Minibinder mutations against a Pontibacter lipocalin-like domain-containing protein

Target sequence: MNRRELYSLLFALLTLTIFSSCGKDDPKPVTKTDLLVANEWRGDQVTVNGIDVSNRPEVTGQIGQIKTVRLKFNRDGTYTAKYMTNMGEQTQNGNWSFNQDETKMTFELYGEVEVKTLTENNLDLTSKIPFQGVLFNAEIKFVK

Starting binder sequence: SIMEKIKKELRNTIFDLLVLVAKFVKQGLLSPEKAEQFKERLIAINEKVKRPDFNDKDVKEARKKLKKAGKEIKKEAKKNKKKMQ

Here is the predicted structure of the unmutated complex.
């Protein structure tokens, strides 16, 4: 097996990136979209099968140090991701959408991820990646 | 801290072995059943590493288990490579 295919699986999770901004309104009954767009999210941790891989070159080469990652979602279906690499701050924009029951998010170019946790303070996104008969559980955790 | 550096080393070793297991499954050198067994062992070691009370004795045990797991993964793959003839 080549390491690039495993990195491609990790890369797919790590490249959940998309485009642009929103405004603020008075609160109504809180929806998952309300929670998602309310605040900028700060990266906290990346795991594979519960193993913290946040500082692995495979992760840091793509998005820098996870704690420098900032993710802002907008109601118009766009988002902005910012992260610090050794080349300086990078900004990526993209599109997002929820599925019907808001248990999954789709990124048009990168596919679907599960929303494991979405509260006022926590956003955890997971993907189950079957690879040659072995299931890998990748997770990226954000905090408000 | 010295313990946090040791934990990083252990996590890196565990993940490298998971990658090796996946590589061997792709090459047909490990069955999915054997791969799952190795994966479960590696995950169990990581659960101990995550414990706040993980100590120097636990470090020695984890290093020993990881060395043994690595040898067994490679031995199983070598055995199955010969059978592919």
């Amino acid at each position: 097996m080549n390491r690039r295919e495993l990195y491609s699986l990790l890369f797919a999770l790590l490249t959940l990136t998309i485009f642009s901004s929103c405004g603020k309104d008075d609160p109504k009954p809180v929806t998952k979209t309300d929670l998602l767009v309310a605040n900028e999210w700060r990266g906290d941790q990346v795991t594979v099968n519960g193993i913290d891989v946040s500082n692995r070159p495979e992760v840091t080469g793509q998005i820098g140090q996870i704690k420098t990652v900032r993710l802002k979602f907008n109601r118009d279906g766009t988002y902005t991701a910012k992260y610090m690499t050794n080349m300086g701050e990078q900004t990526q924009n993209g599109n997002w959408s929820f599925n019907q029951d808001e248990t999954k998010m789709t990124f048009e170019l990168y596919g679907e991820v599960e929303v494991k946790t979405l509260t006022e303070n926590n956003l955890d996104l997971t993907s189950k990646i079957p690879f040659q008969g072995v299931l890998f559980n990748a997770e990226i955790k954000f905090v408000k | 801290s010295i313990m946090e550096k040791i934990k990083k080393e252990l996590r890196n070793t565990i993940f490298d072995l998971l990658v090796l297991v996946a590589k061997f499954v792709k090459q047909g050198l490990l069955s999915p059943e054997k791969a799952e067994q190795f994966k479960e062992r590696l995950i169990a070691i990581n659960e101990k590493v995550k414990r706040p009370d993980f100590n120097d004795k636990d470090v020695k045990e984890a290093r020993k288990k990881l060395k043994k797991a690595g040898k067994e993964i490679k031995k199983e793959a070598k055995k199955n490579k010969k059978k592919m003839q």

All structures and outcomes here are computed predictions, and none comes from a binding measurement.

1. Problem: What does K8R+A22V, in the binder's first helix, do to the starting design? Solution: The variant outperforms it in silico and becomes the current lead. V22 rests against target F131 and F136 as alanine did, and its larger side chain may fill that aromatic surface better. Position 8 has no lasting target contact before or after. Binder P32 now meets target G133 and binder E36 hydrogen-bonds to the target's L135 backbone, while binder V25 loses target V134. Neither mutation can be credited alone.

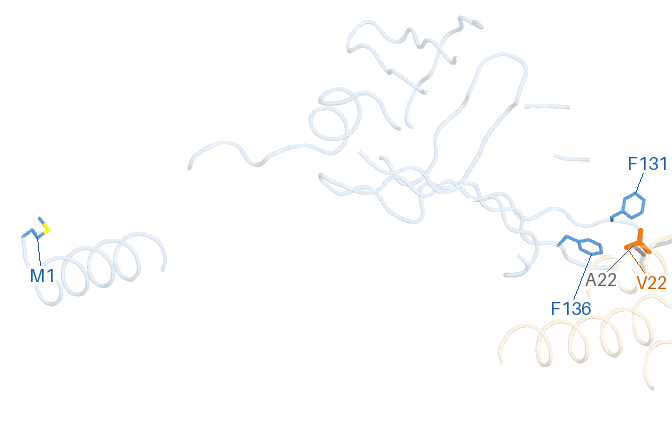
A22V is shown with target M1, F131 and F136, with the old side chain gray, the new one orange and target residues blue. Here and below, any dashes link polar atoms that lie close in one sampled model; the discussion ignores those that don't recur across predictions.

2. Problem: How does E36Q+E40D, in the second helix, compare with the current lead? Solution: It underperforms in silico and is set aside. E36 hydrogen-bonds to the backbone of target L135, whereas neutral Q36 only brushes target V134 and L135. Position 40 stays off the target with either acid, so the lost bond is the likelier cause.

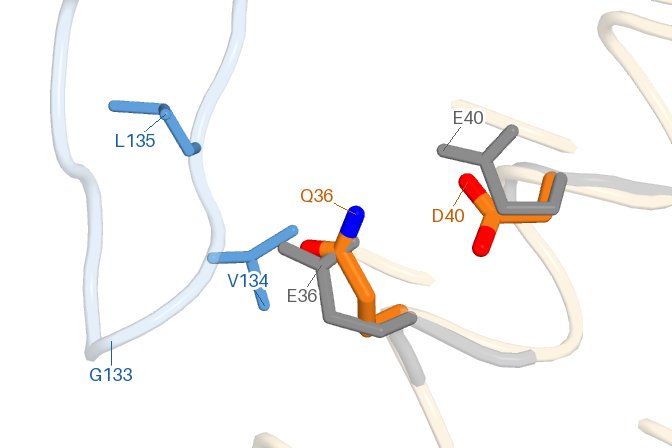
E36Q and E40D are shown with target G133, V134 and L135.

3. Problem: What follows from D16Q+A35R? Solution: The variant underperforms by a wide margin in silico, with no reliable binding arrangement predicted. In the current lead, D16 on the first helix forms a salt bridge with target R56, which uncharged glutamine cannot reproduce. A35 on the second helix grazes target V134, where arginine may be too bulky.

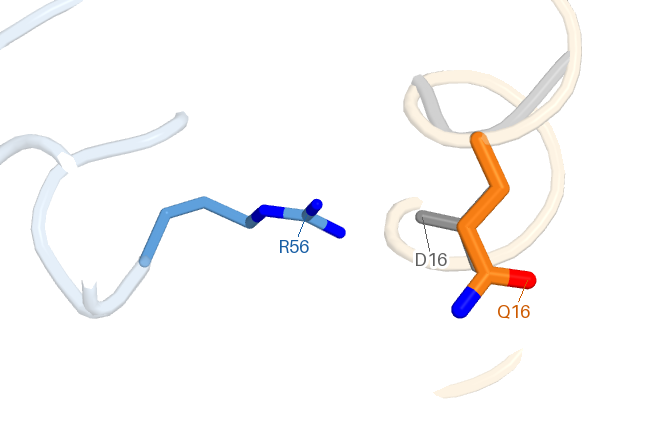
D16Q is shown with target R56, with the variant laid onto the earlier design's pose.

4. Problem: How does the binder respond to D16P+K39R? Solution: In silico it underperforms severely and cannot be placed on the target with confidence. Proline removes the charge that pairs with target R56 and tends to distort a helix. On the second helix, K39 hydrogen-bonds to the target's L135 backbone and lies against target F136, a fit that arginine's broad, flat tip may not match.

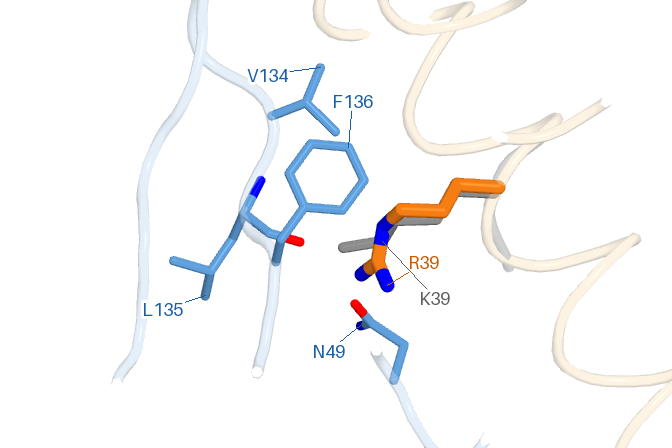
K39R is shown with target N49, V134, L135 and F136, with the variant overlaid on the earlier design's pose.

5. Problem: What is the effect of A35G+K39V? Solution: This pair greatly underperforms the current lead in silico. V39 cannot reach or bond as lysine does, so it gives up target L135 and F136 and only skims target V134. G35 still grazes that valine, but glycine may loosen the helix. Binder I14, P32 and E36 also lose their holds on target I51, G133 and L135, respectively.

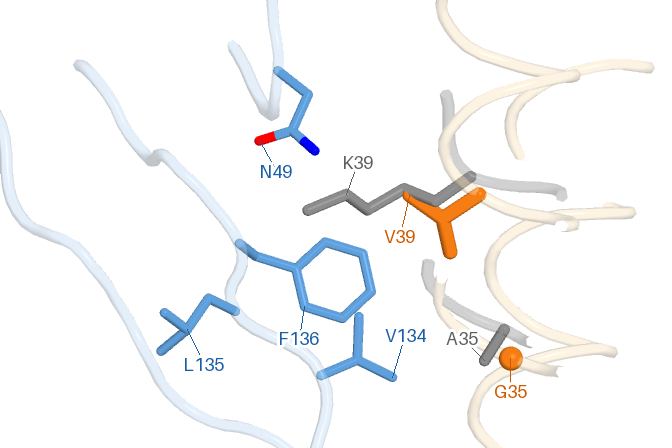
K39V and A35G are shown with target N49, V134, L135 and F136.

6. Problem: Where does N12A+E36T leave the design? Solution: It underperforms heavily in silico, and its position on the target becomes uncertain. In the current lead, N12 on the first helix lightly touches target R56, and E36 bonds to the target's L135 backbone. Alanine has no polar group to offer the arginine, and threonine is probably too short to replace glutamate.

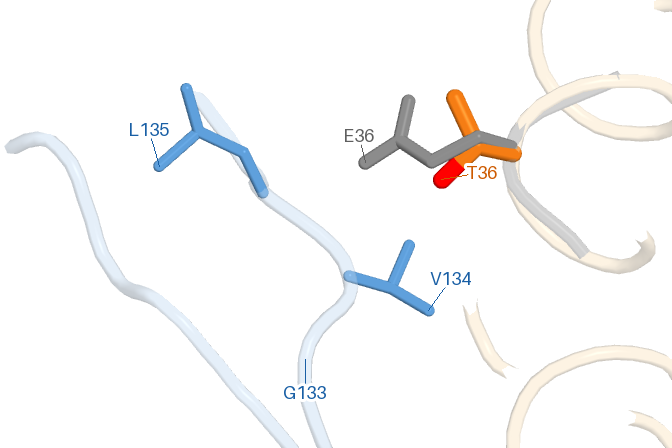
E36T is shown with target G133, V134 and L135, with the variant superimposed on the earlier design's pose.

7. Problem: What happens with F15L+K39R? Solution: The variant strongly underperforms in silico and yields no trustworthy model of the complex. F15 on the first helix nestles among target V48, I51, V53 and R56, a patch that the smaller leucine would probably cover less fully. Since K39R also appears in variant 4, which fares similarly, the loss cannot be pinned on F15L.

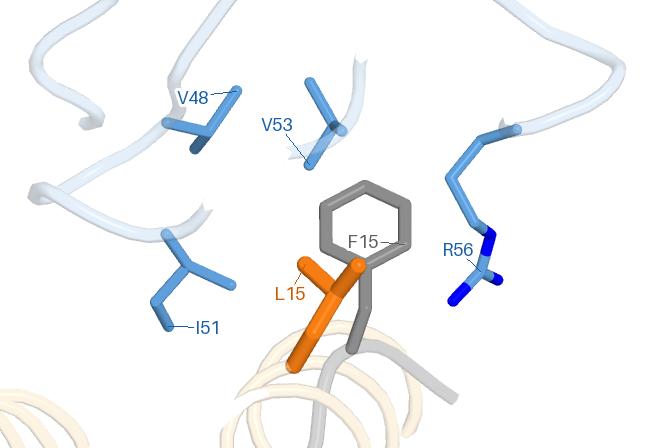
F15L is shown with target V48, I51, V53 and R56.

8. Problem: How does V22L+K39I fare? Solution: It underperforms the current lead by a long way in silico. L22 keeps valine's contacts with target F131 and F136. I39 lies against target V134 and F136, but lysine's hydrogen bond to the target's L135 backbone disappears, as does that of binder E36. Hydrophobic contact seems a poor substitute for bonding to this strand, although L22 may share the blame.

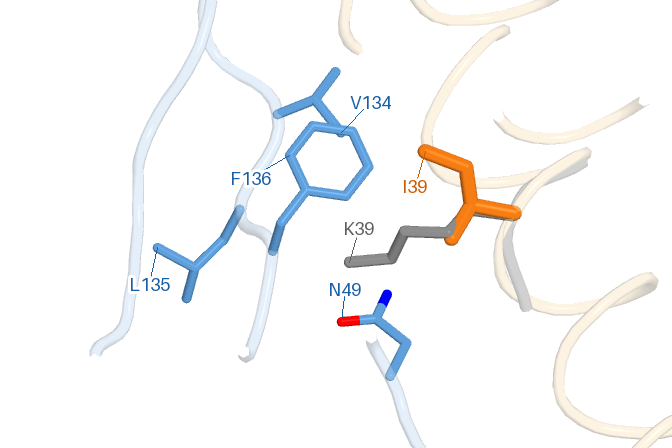
K39I is shown with target N49, V134, L135 and F136.

9. Problem: What comes of N12E+N46I? Solution: The variant underperforms in silico. E12 turns a glancing contact with target R56 into a salt bridge, and binder V19 and K39 gain contact with target E58 and V134, respectively. On the second helix, I46 still meets target I51 but lacks asparagine's hydrogen bond to the target's G50 backbone. That loss may outweigh the gains.

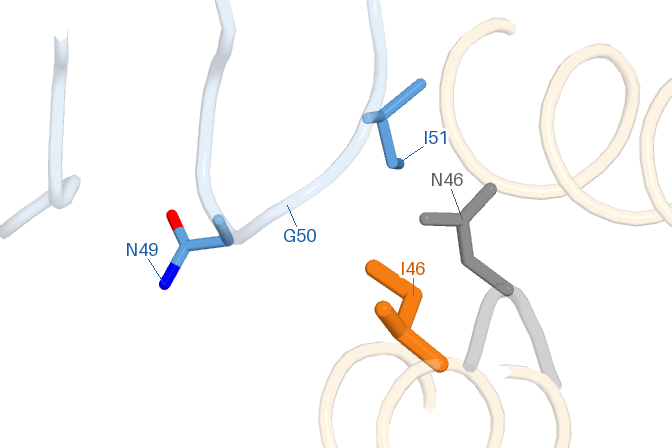
N46I is shown with target N49, G50 and I51.

10. Problem: How does R11Q+P32A measure up? Solution: It outperforms the current lead in silico and takes its place, so both mutations carry forward. On the first helix, R11 brushes target I51 and D52, while Q11 brushes target G50 and I51. On the second, A32 sits against target G133 just as proline did. These small differences do not explain the gain.

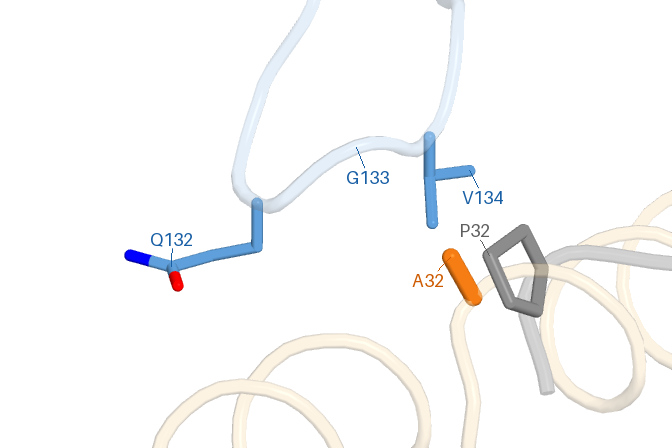
P32A is shown with target Q132, G133 and V134.

11. Problem: What does D16Q+V22Y do? Solution: A large drop follows: the variant underperforms in silico, with no dependable placement on the target. Q16 again removes the charge facing target R56. In the current lead, V22 fits against target F131, Q132 and F136, where a tyrosine ring may be too large. Variant 3 also carries D16Q and fares similarly, leaving tyrosine's own effect unclear.

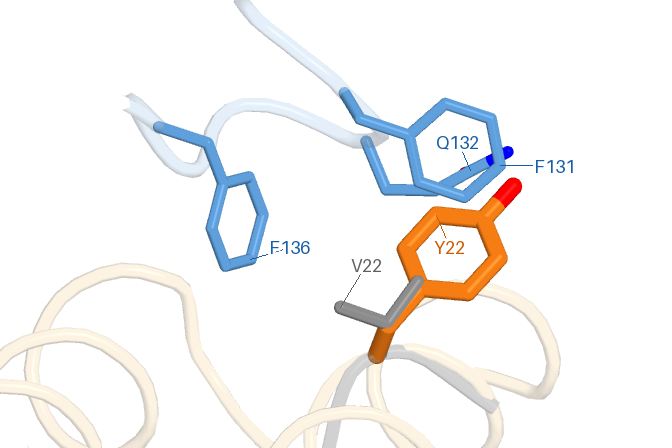
V22Y is shown with target F131, Q132 and F136, with the variant laid onto the earlier design's pose.

12. Problem: What is the result of A35S+I43V in the second helix? Solution: The variant underperforms sharply in silico. S35 grazes target V134 as alanine does, and V43 keeps isoleucine's contact with target N49, so the contacts leave the drop unexplained. Both new residues favor helices less than those they replace, which might contribute.

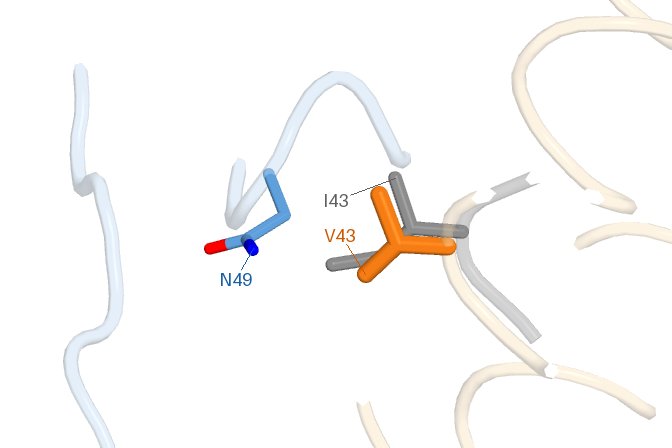
I43V is shown with target N49.

13. Problem: How does the first helix take N12L+I14L? Solution: In silico, the variant falls far short, underperforming the current lead. In that lead, N12 hydrogen-bonds to target R56, including through backbone, whereas nonpolar L12 merely skims it. I14 rests on target I51, which the differently branched L14 hardly reaches. Either weakened contact could matter.

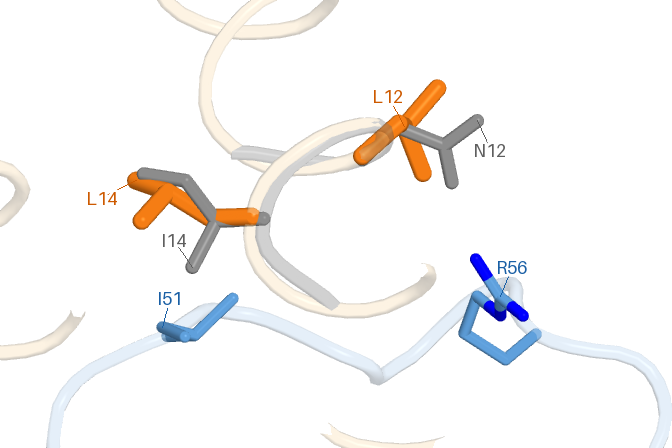
N12L and I14L are shown with target I51 and R56.

14. Problem: What changes with V22A+A35G? Solution: This variant underperforms in silico. The restored A22 keeps target F131 and F136 and trades target Q132 for V134, which binder V25 also meets. G35 loses alanine's faint touch on that valine. Binder N12 loses its backbone hydrogen bond with target R56, and binder K39 leaves target F136, suggesting that the smaller residues shift how the helices sit.

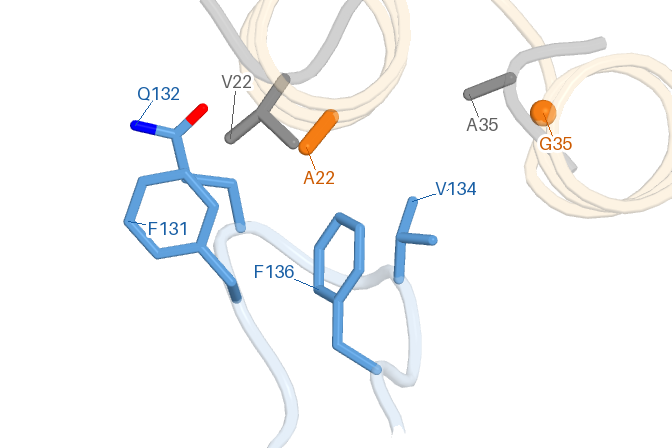
V22A and A35G are shown with target F131, Q132, V134 and F136.

15. Problem: How does K5A+N12D, in the first helix, compare? Solution: It outperforms in silico and carries forward as the current lead. D12 keeps the backbone hydrogen bond with target R56 and adds a salt bridge, supplying charge without changing asparagine's reach. Binder R8 now hydrogen-bonds to the target's D52 backbone. Position 5 has no lasting target contact either way, so N12D is the likelier contributor, though it is not tested alone.

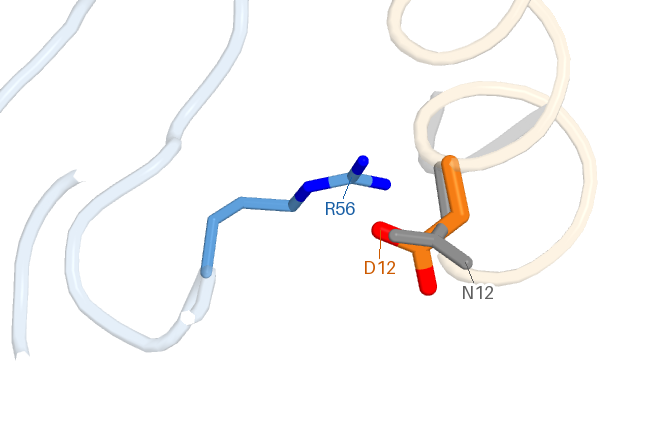
N12D is shown with target R56.

16. Problem: What does V19Y+K50N bring? Solution: The variant underperforms the current lead in silico. On the second helix, N50 replaces lysine's light touch on target G50 with a hydrogen bond to its backbone. On the first, Y19 loses valine's slight contact with target E58. Binder F15 also parts from target I51, and binder A32 from target G133, losses that the new bond apparently cannot offset.

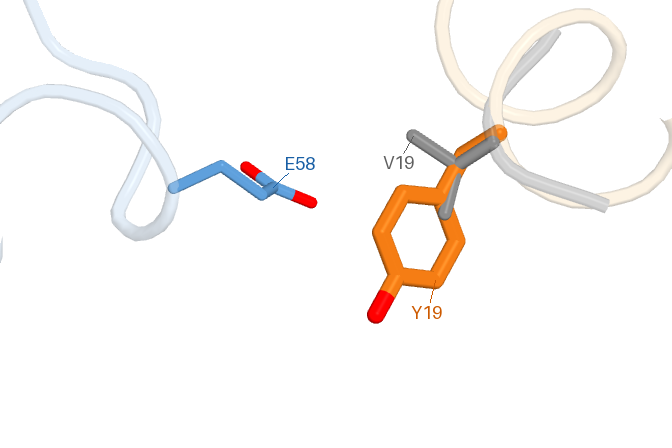
V19Y is shown with target E58.

17. Problem: How does A32P+K39R affect the design? Solution: It underperforms by a large margin in silico. The restored P32 only brushes target G133, against which alanine sits closely. R39 lies along target V134 and L135 but lacks lysine's hydrogen bond to the L135 backbone and its contact with target F136. Keeping the positive charge does not appear to preserve lysine's fit.

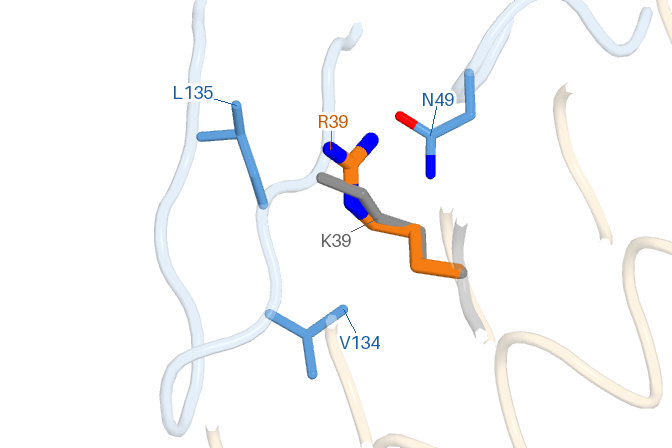
K39R is shown with target N49, V134 and L135, with the old binder laid onto the new pose.

18. Problem: What is the outcome of K26L+E36H? Solution: The variant greatly underperforms in silico. On the first helix, K26 lies against target Q132, while nonpolar L26 meets target F131 instead. E36 only grazes target V134 and L135 in the current lead, and H36 retains just the V134 touch. These modest changes do not clearly account for so large a drop.

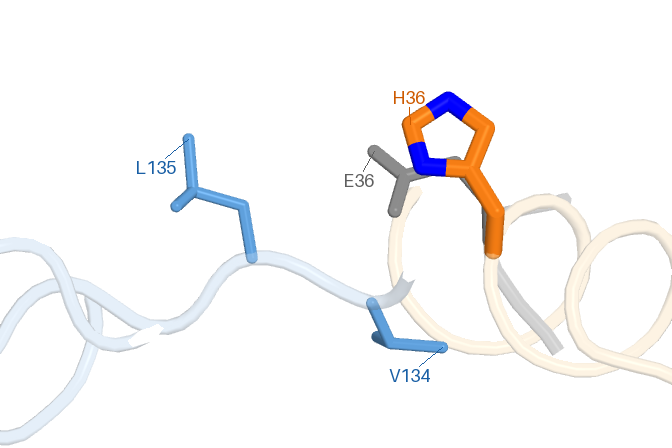
E36H is shown with target V134 and L135.

The best design overall is variant 15, which carries K5A+K8R+R11Q+N12D+A22V+P32A. It far outperforms the starting design in silico, and its interface is predicted with confidence.

Final binder sequence: SIMEAIKRELQDTIFDLLVLVVKFVKQGLLSAEKAEQFKERLIAINEKVKRPDFNDKDVKEARKKLKKAGKEIKKEAKKNKKKMQ

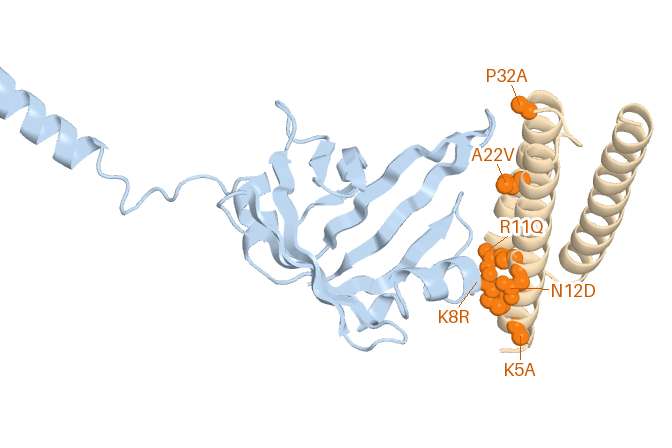
The final complex is shown with the target pale blue, the binder pale orange and the side chains that differ from the start as orange spheres.

On the binder's first helix, the predictions favor short acidic side chains at 12 and 16, both paired with target R56. They favor aromatic F15 against target V48, I51, V53 and R56, branched I14 against target I51, and a compact valine at 22 against target F131 and F136. Binder R8 bonds to the target's D52 backbone, while binder V25 and K26 meet target Q132.

On the second helix, the predictions favor lysine at 39, long enough to lie against target F136 and hydrogen-bond to the target's L135 backbone, and asparagine at 46 to bond to the target's G50 backbone. Small alanines suit 32 and 35, beside target G133 and V134. Glutamate is preferred at 36, though its bond does not persist in the final model, and isoleucine at 43, against target N49.

Because every variant pairs mutations, these preferences remain inferences. The predictions argue against removing the charge at 16, putting nonpolar residues at 12 or 46, enlarging 22 beyond valine, and replacing A35, E36 or K39, even with a close chemical relative.